Designing a minibinder for a NarL/FixJ family response regulator

A site that combines a stretch of beta strand with hydrophobic helices poses two chemical problems at once. Backbone groups need hydrogen-bond partners when they leave water, and nonpolar side chains need a surface that fits their shape. Our target, a DNA-binding NarL/FixJ family response regulator from Saccharopolyspora, has such a site.

Target sequence: MNARIFLIDMPRMMREIIQVVVTQRRGIDIVGSAGNADSARQVVLSINSTRADLVVLTTGYHQLPDLLMQLLVQGSPVHLLIMTGDGREAFHCRPLGEISPEALLNIVDGIMR

Starting binder, 65 residues: MSEEVEKLFDEAEELLRSIDDPDVEIKILKLEREVDGVTYYFYAVLIFKDGSIKIFGFEIKVLKN

The predicted pose of the binder on its target:
């Protein structure tokens, strides 16, 4: 089964890098895309209908906070790779699924030791 | 975590607090845990009117050049 990548309106340089990576590797498909003007609701629907595994986007997407919130509270299993506008950093958001209150308390206890 | 990333999650928290859902009483988005300077955890806690609790989270890994 191929990894299914969804792209949200990427700057040209970043899009070119992604195309090179996809071309050089087996098992990666670009299954859909959205523009910066698309609402977070529309993007979530497209992510779900394409069954994307990973969404690649930048911090420049206008409704990124809304997209994050919707994916999080819906318990979506999709991963996010979010690139900063200057390209110096990226961050990978891996969803943890639904966490029990007991598991959360154990995490908090680990922080406080 | 960079200023740009922190702002993003602050904005997401504000949106969570603004959700008008008849079944949800209390929403807590930001419960951060730093592990090693590059790995962070971010949790949303939803408390429903019937007293049940749902908790979701992200593991966030920062990649620098």
């Amino acid at each position: 089964m191929n990894a299914r990548i969804f792209l949200i309106d990427m700057p040209r340089m970043m899009r070119e890098i992604i195309q090179v990576v996809v071309t050089q590797r087996r098992g990666i498909d670009i299954v859909g895309s959205a523009g910066n003007a698309d609402s977070a609701r529309q993007v979530v629907l497209s992510i779900n209908s394409t069954r994307a595994d990973l969404v690649v986007l930048t911090t420049g997407y206008h409704q990124l906070p809304d997209l994050l919130m919707q994916l999080l509270v819906q318990g979506s299993p999709v991963h996010l790779l979010i690139m900063t506008g200057d390209g110096r950093e990226a961050f990978h958001c891996r969803p943890l699924g639904e966490i029990s209150p007991e598991a959360l308390l154990n995490i908090v206890d680990g922080i406080m030791r | 975590m960079s200023e740009e990333v922190e702002k993003l999650f602050d904005e997401a928290e504000e949106l969570l607090r603004s959700i008008d859902d008849p079944d949800v009483e209390i929403k807590i988005l930001k419960l951060e845990r730093e592990v090693d300077g590059v790995t962070y955890y971010f949790y949303a806690v939803l408390i429903f009117k019937d007293g049940s609790i749902k908790i979701f989270g992200f593991e966030i890994k920062v990649l620098k050049n």

All structures and binding effects described here come from computational prediction, and none from experiment.

The binder's third strand pairs with the target backbone at Ala90, His92, Arg94, Leu96 and Ile99, while its helix lies across target Leu64, Pro65, Leu68 and Met69. Each mutant of the binder is made from, and compared with, the best design so far, called the reference.

Phe58Val with Glu59Lys is predicted to weaken binding greatly. In the third strand, Phe58 reaches target Leu68, Leu72, Leu80, Cys93 and Pro95, and Glu59 forms a salt bridge with target Arg94. The mutant cannot be placed reliably, perhaps because valine fills less space and lysine faces a like charge.

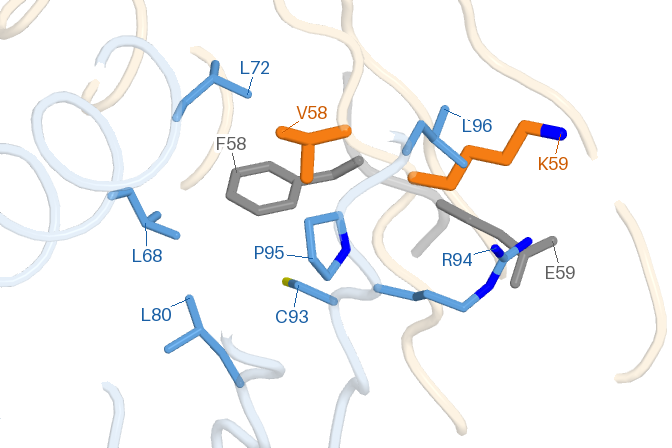
Phe58Val and Glu59Lys overlaid on the reference pose near target Leu72 and Arg94, with old side chains gray, new ones orange and target residues blue. Here and below, any dashes link polar atoms that lie close in one sampled model; the text follows the consensus of the predictions, so the two can differ.

The helix edits Leu8Phe, Ala12Ser and Ile19Leu leave predicted binding about the same. Phe8 keeps target Pro65 and Leu68 but loses Leu64. Ser12 leaves target Pro65 and, like Leu19, only grazes target Met69. New packing elsewhere may offset the losses.

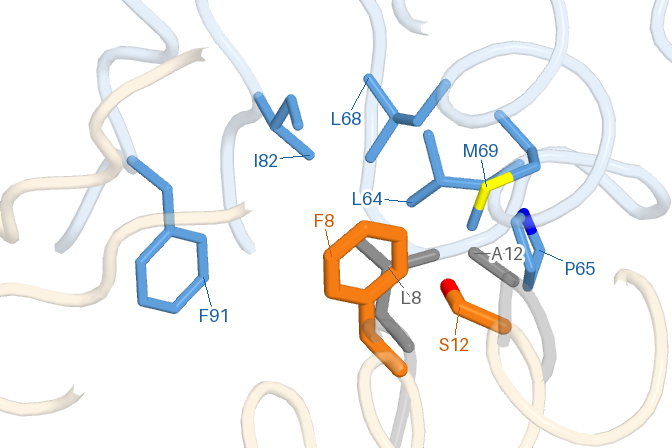
Leu8Phe and Ala12Ser beside target Leu64, Pro65, Leu68 and Met69.

Combining Leu8Phe, Gly57Ser and Glu59Arg is predicted to weaken binding sharply, leaving no credible complex. Since Phe8 was just tolerated, suspicion falls on the strand, where serine adds bulk at the pairing with target Leu96 and arginine confronts target Arg94.

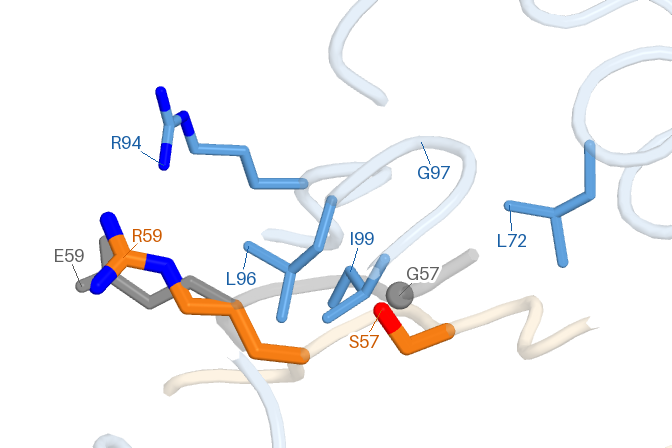
Glu59Arg and Gly57Ser near target Arg94 and Leu96.

Phe56Tyr with Phe58Leu is predicted to strengthen binding, and this mutant becomes the reference. Tyr56 keeps the ring's contacts with target Leu72, Val73, Gly75 and Glu98, and its hydroxyl may suit that partly polar rim. Leu58 retains only target Leu72 and Pro95. The contacts do not readily explain the gain, and neither edit can take sole credit.

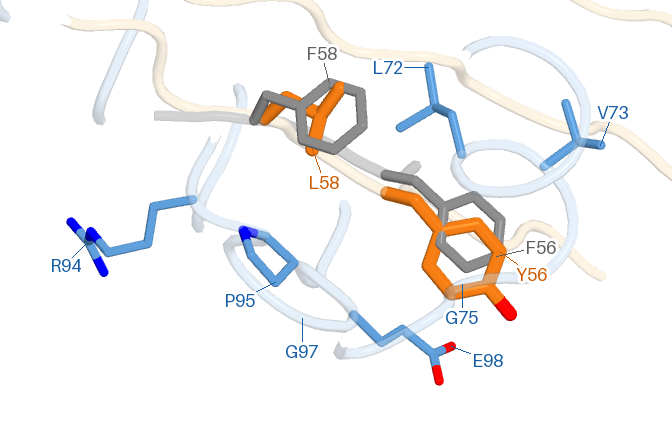
Phe56Tyr and Phe58Leu among target Leu72, Val73, Pro95 and Glu98.

For Leu15Lys with Glu59Phe, the prediction is much weaker binding, without a dependable pose. The edits replace a helix leucine resting on target Pro65 and Asp66 and remove the charge that pairs with target Arg94.

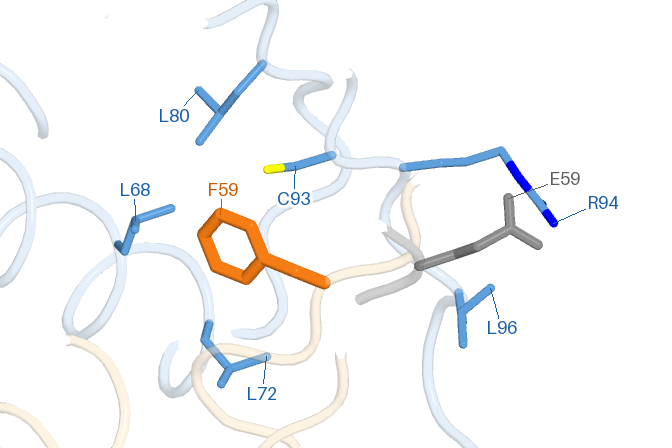
Glu59Phe overlaid on the reference pose near target Arg94 and Leu96.

Met1Gln, Glu4Lys and Tyr56Arg together are predicted to weaken binding. Position 1 has no lasting contact either way, and Lys4 only brushes target Thr84, where Glu4 packed. Arg56 hydrogen-bonds to the backbone of target Leu72 but gives up Val73 and Glu98, suggesting that a ring covers this patch better.

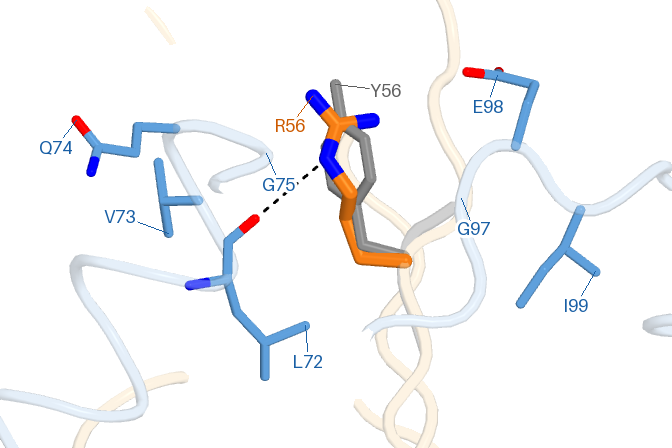
Tyr56Arg beside target Leu72, Val73 and Glu98.

With Phe9Gln, Ile55Leu and Glu59Gln, predicted binding weakens severely and no clear pose emerges. In the reference, Phe9 touches target Leu68, and Ile55 fits against target Ile99, Pro101 and Leu104. Glutamine at 59 keeps glutamate's size without its charge, so the salt bridge may matter, although any of the edits could contribute.

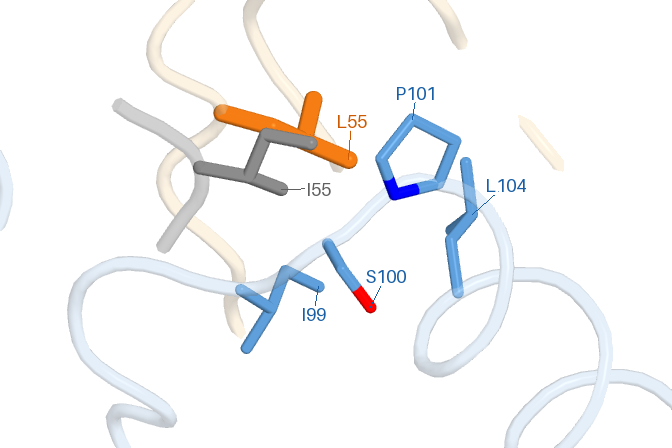
Ile55Leu near target Ile99, Pro101 and Leu104.

Leu8Tyr, Phe42Met and Lys54Met are predicted to weaken binding greatly. Tyr8 holds target Leu64 and Leu68 but loses Pro65 and Phe91. In the second strand, Met42 scarcely reaches target Leu72, which binder Leu58 also releases, while position 54 stays marginal. Poorer hydrophobic packing is a plausible cause.

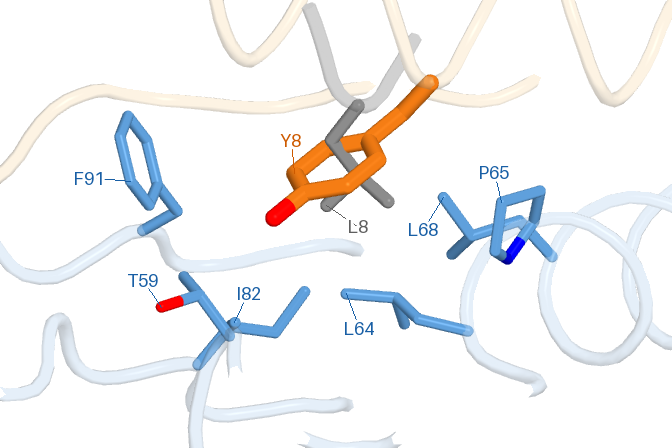
Leu8Tyr among target Leu64, Pro65, Leu68 and Phe91.

Pairing Leu29Arg with Gly57Ala gives far weaker predicted binding. Ala57 adds packing against target Leu96 and Ile99 and a backbone hydrogen bond to Gly97. However, Arg29 in the first strand loses leucine's contact with target Leu104, and binder Tyr43 leaves target Leu96. These losses may outweigh the additions.

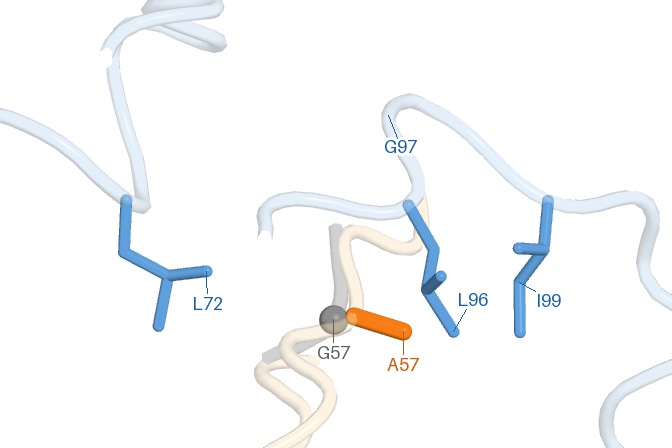
Gly57Ala beside target Leu96, Gly97 and Ile99.

Leu31Lys, Tyr56Phe and Leu58Glu are expected to weaken binding drastically, and the binder's placement becomes uncertain. Phe56 worked in the starting pose, so the likelier causes are the new charges, which replace leucines touching target Ile111 (position 31) and target Leu72 and Pro95 (position 58).

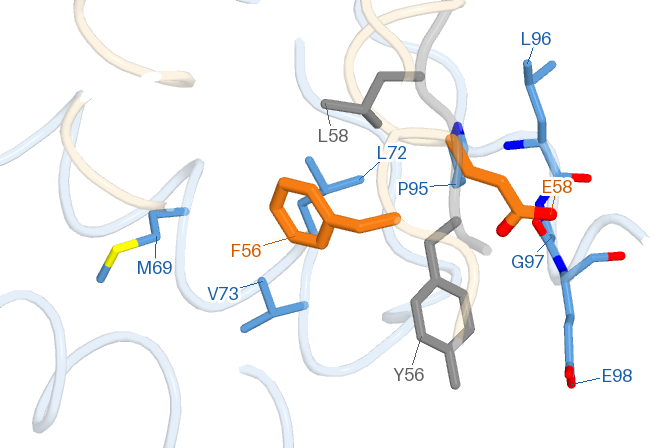
Tyr56Phe and Leu58Glu overlaid on the reference pose near target Leu72, Val73 and Pro95.

Leu58Thr with Leu63Trp also weakens predicted binding greatly, with no trustworthy pose. Threonine offers target Leu72 and Pro95 less nonpolar surface, and tryptophan may crowd the strand's end, where Leu63 meets target Ala90 and His92.

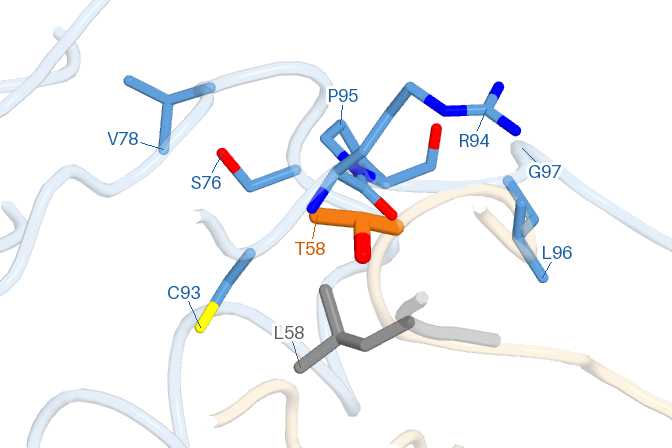
Leu58Thr overlaid on the reference pose near target Cys93 and Pro95.

For Leu58Asp with Leu63Ile, modelled binding is again far weaker and the complex unresolved. Isoleucine preserves the hydrophobic character next to target Ala90, so the cost of burying aspartate near target Leu72 seems the better explanation.

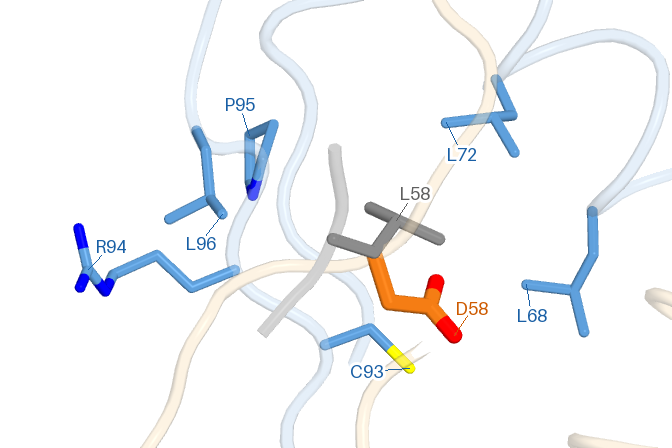
Leu58Asp overlaid on the reference pose near target Leu72, Cys93 and Pro95.

Ser2Asn, Ala12Ile and Leu31Tyr are predicted to strengthen binding, and all three pass into the new reference. Where Ser2 had no stable contact, Asn2 hydrogen-bonds to target Glu89 and rests on Phe91. Ala12 reached only target Pro65, whereas the larger Ile12 also spans target Leu68 and Met69. Tyr31 keeps target Ile111. Fuller packing along the helix may explain the gain, though no edit is isolated.

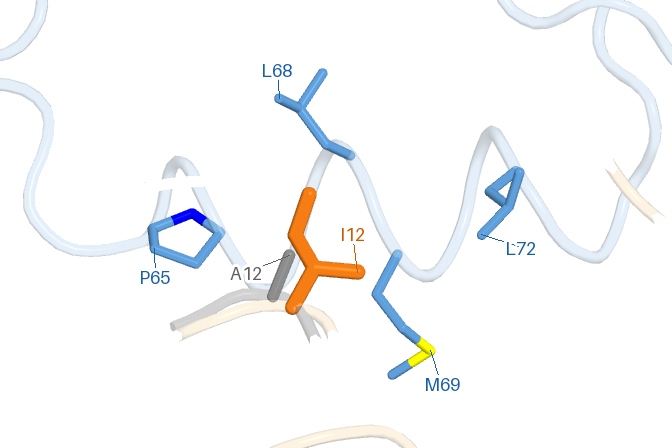
Ala12Ile beside target Pro65, Leu68 and Met69.

Tyr31Met with Glu59Trp brings a large predicted loss of binding and no convincing pose. The ring against target Ile111 is gone, and tryptophan cannot replace the salt bridge to target Arg94.

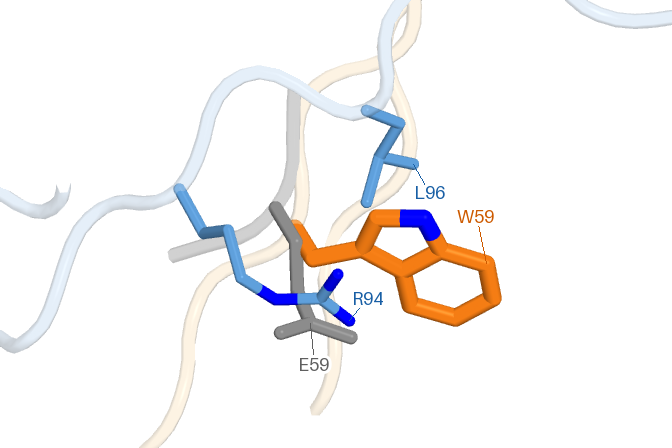
Glu59Trp overlaid on the reference pose near target Arg94 and Leu96.

Leu15Lys, Tyr43Leu and Gly57Val make little difference to predicted binding, so the reference stands. Lys15 trades packing on target Pro65 and Met69 for a salt bridge with Asp66. Leu43 loses the tyrosine's contacts with target Leu96, Ile99 and Leu104, but Val57 now covers the first two. One strand appears to compensate for its neighbour.

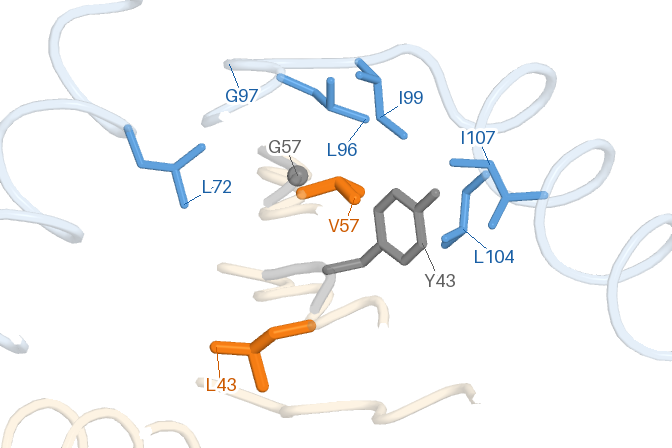
Gly57Val and Tyr43Leu near target Leu96, Ile99 and Leu104.

Tyr31Asp with Leu58Lys is predicted to weaken binding. Asp31 still touches target Ile111. Lys58 leaves target Pro95, runs along Leu68, Leu71, Leu72 and Cys93, and hydrogen-bonds to the Ser76 backbone. Its long chain may partly imitate leucine, but both edits bring charge to nonpolar surfaces.

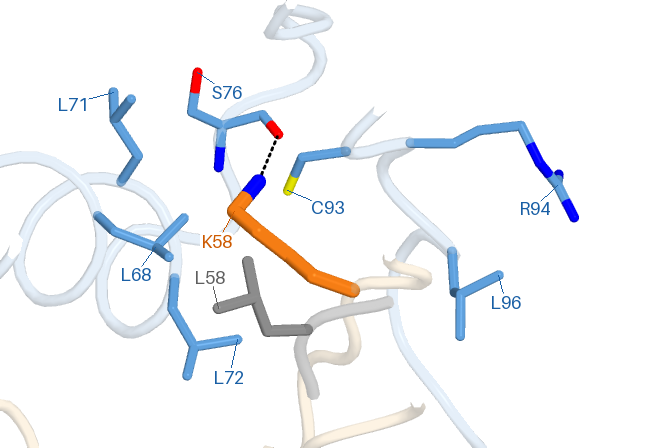
Leu58Lys among target Leu68, Leu71, Leu72 and Ser76.

With Leu8Lys and Tyr31Phe, binding is predicted to weaken greatly. Position 8 keeps target Leu64 but exchanges Leu68 for Thr59, and the ring at 31 moves from target Ile111 to Val108. Binder Ile12 also loses target Met69, suggesting that the charge disturbs the helix's fit.

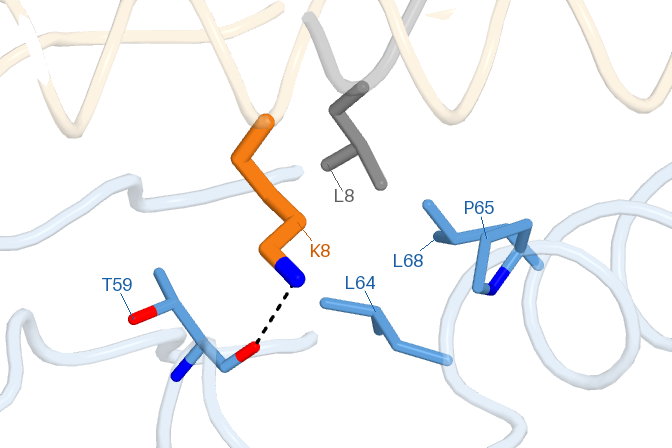
Leu8Lys near target Thr59, Leu64 and Leu68.

Leu15Pro, Val62Ala and Asn65Asp weaken predicted binding severely. Pro15 loses leucine's hold on target Pro65, Asp66 and Met69 and, lacking a backbone NH, may distort the helix. Ala62 still meets target Phe91 with a smaller surface, and the previously free position 65 just skims target Arg88.

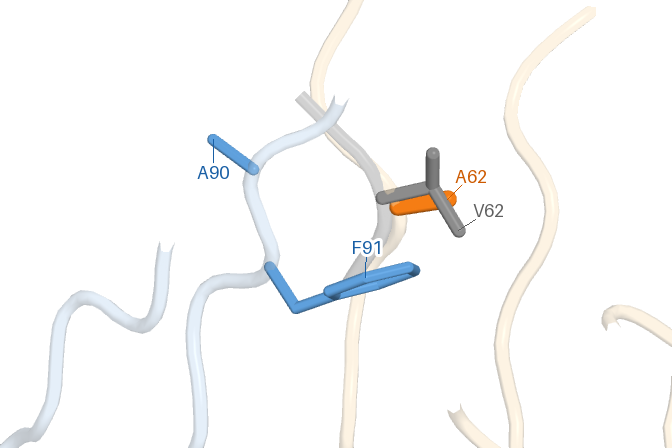
Val62Ala beside target Ala90 and Phe91.

Leu8Glu with Glu11Met is predicted to weaken binding by a wide margin. Position 8 moves from target Leu64 and Leu68 to Phe91 and the like-charged Glu89, while position 11 moves from target Pro65 to Thr59. The helix appears to shift, and binder Asn2 loses its contacts.

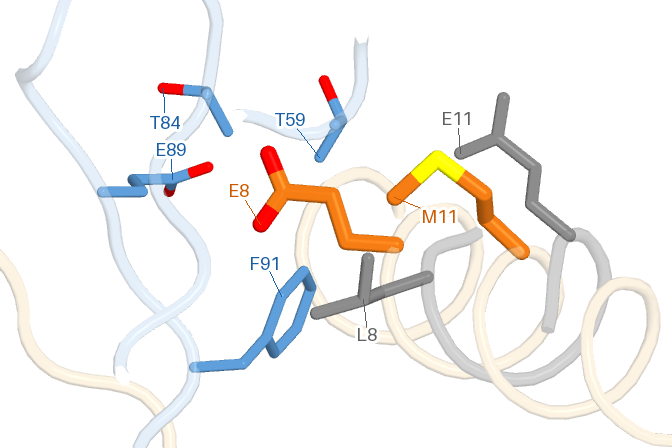
Leu8Glu and Glu11Met near target Thr59, Glu89 and Phe91, with the reference overlaid on the mutant's pose.

The best design carries Ser2Asn, Ala12Ile, Leu31Tyr, Phe56Tyr and Phe58Leu. It is predicted to bind far more strongly than the start, with a confidently modelled interface.

Final sequence: MNEEVEKLFDEIEELLRSIDDPDVEIKILKYEREVDGVTYYFYAVLIFKDGSIKIYGLEIKVLKN

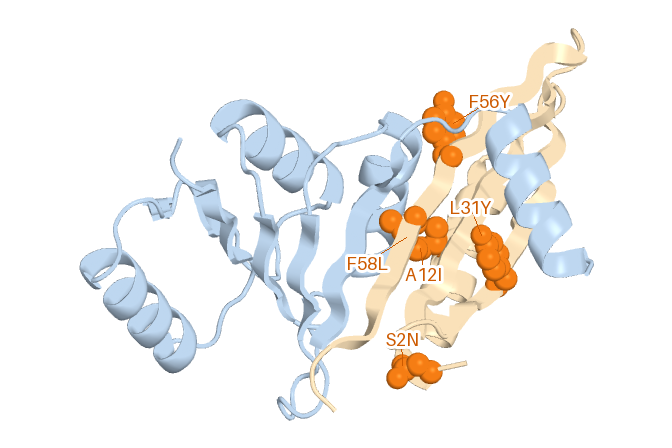
The final complex, with the target pale blue, the binder pale orange and side chains that differ from the start as orange spheres.

The predictions favor a binder whose third strand pairs along target Ala90 to Ile99, with hydrophobic side chains at binder positions 55, 60, 62 and 63. They favor Glu59 opposite target Arg94: every mutant replacing it fares far worse, although each carries other edits. They prefer an aromatic ring at 56 and leucine at 58, where short or charged replacements accompany losses. Position 57 can be glycine, or apparently valine when position 43 shrinks.

On the binder's helix, the predictions favor nonpolar side chains at 8 and 12 against the target's Leu64 to Met69 surface, leucine or possibly lysine at 15, and a nearby Asn2 reaching target Glu89. Binder Leu29, Tyr31 and Phe42 appear worth keeping as hydrophobic support. The computed results argue against charge at 8, 29, 31 or 58, proline within the helix, and giving up the acid at 59.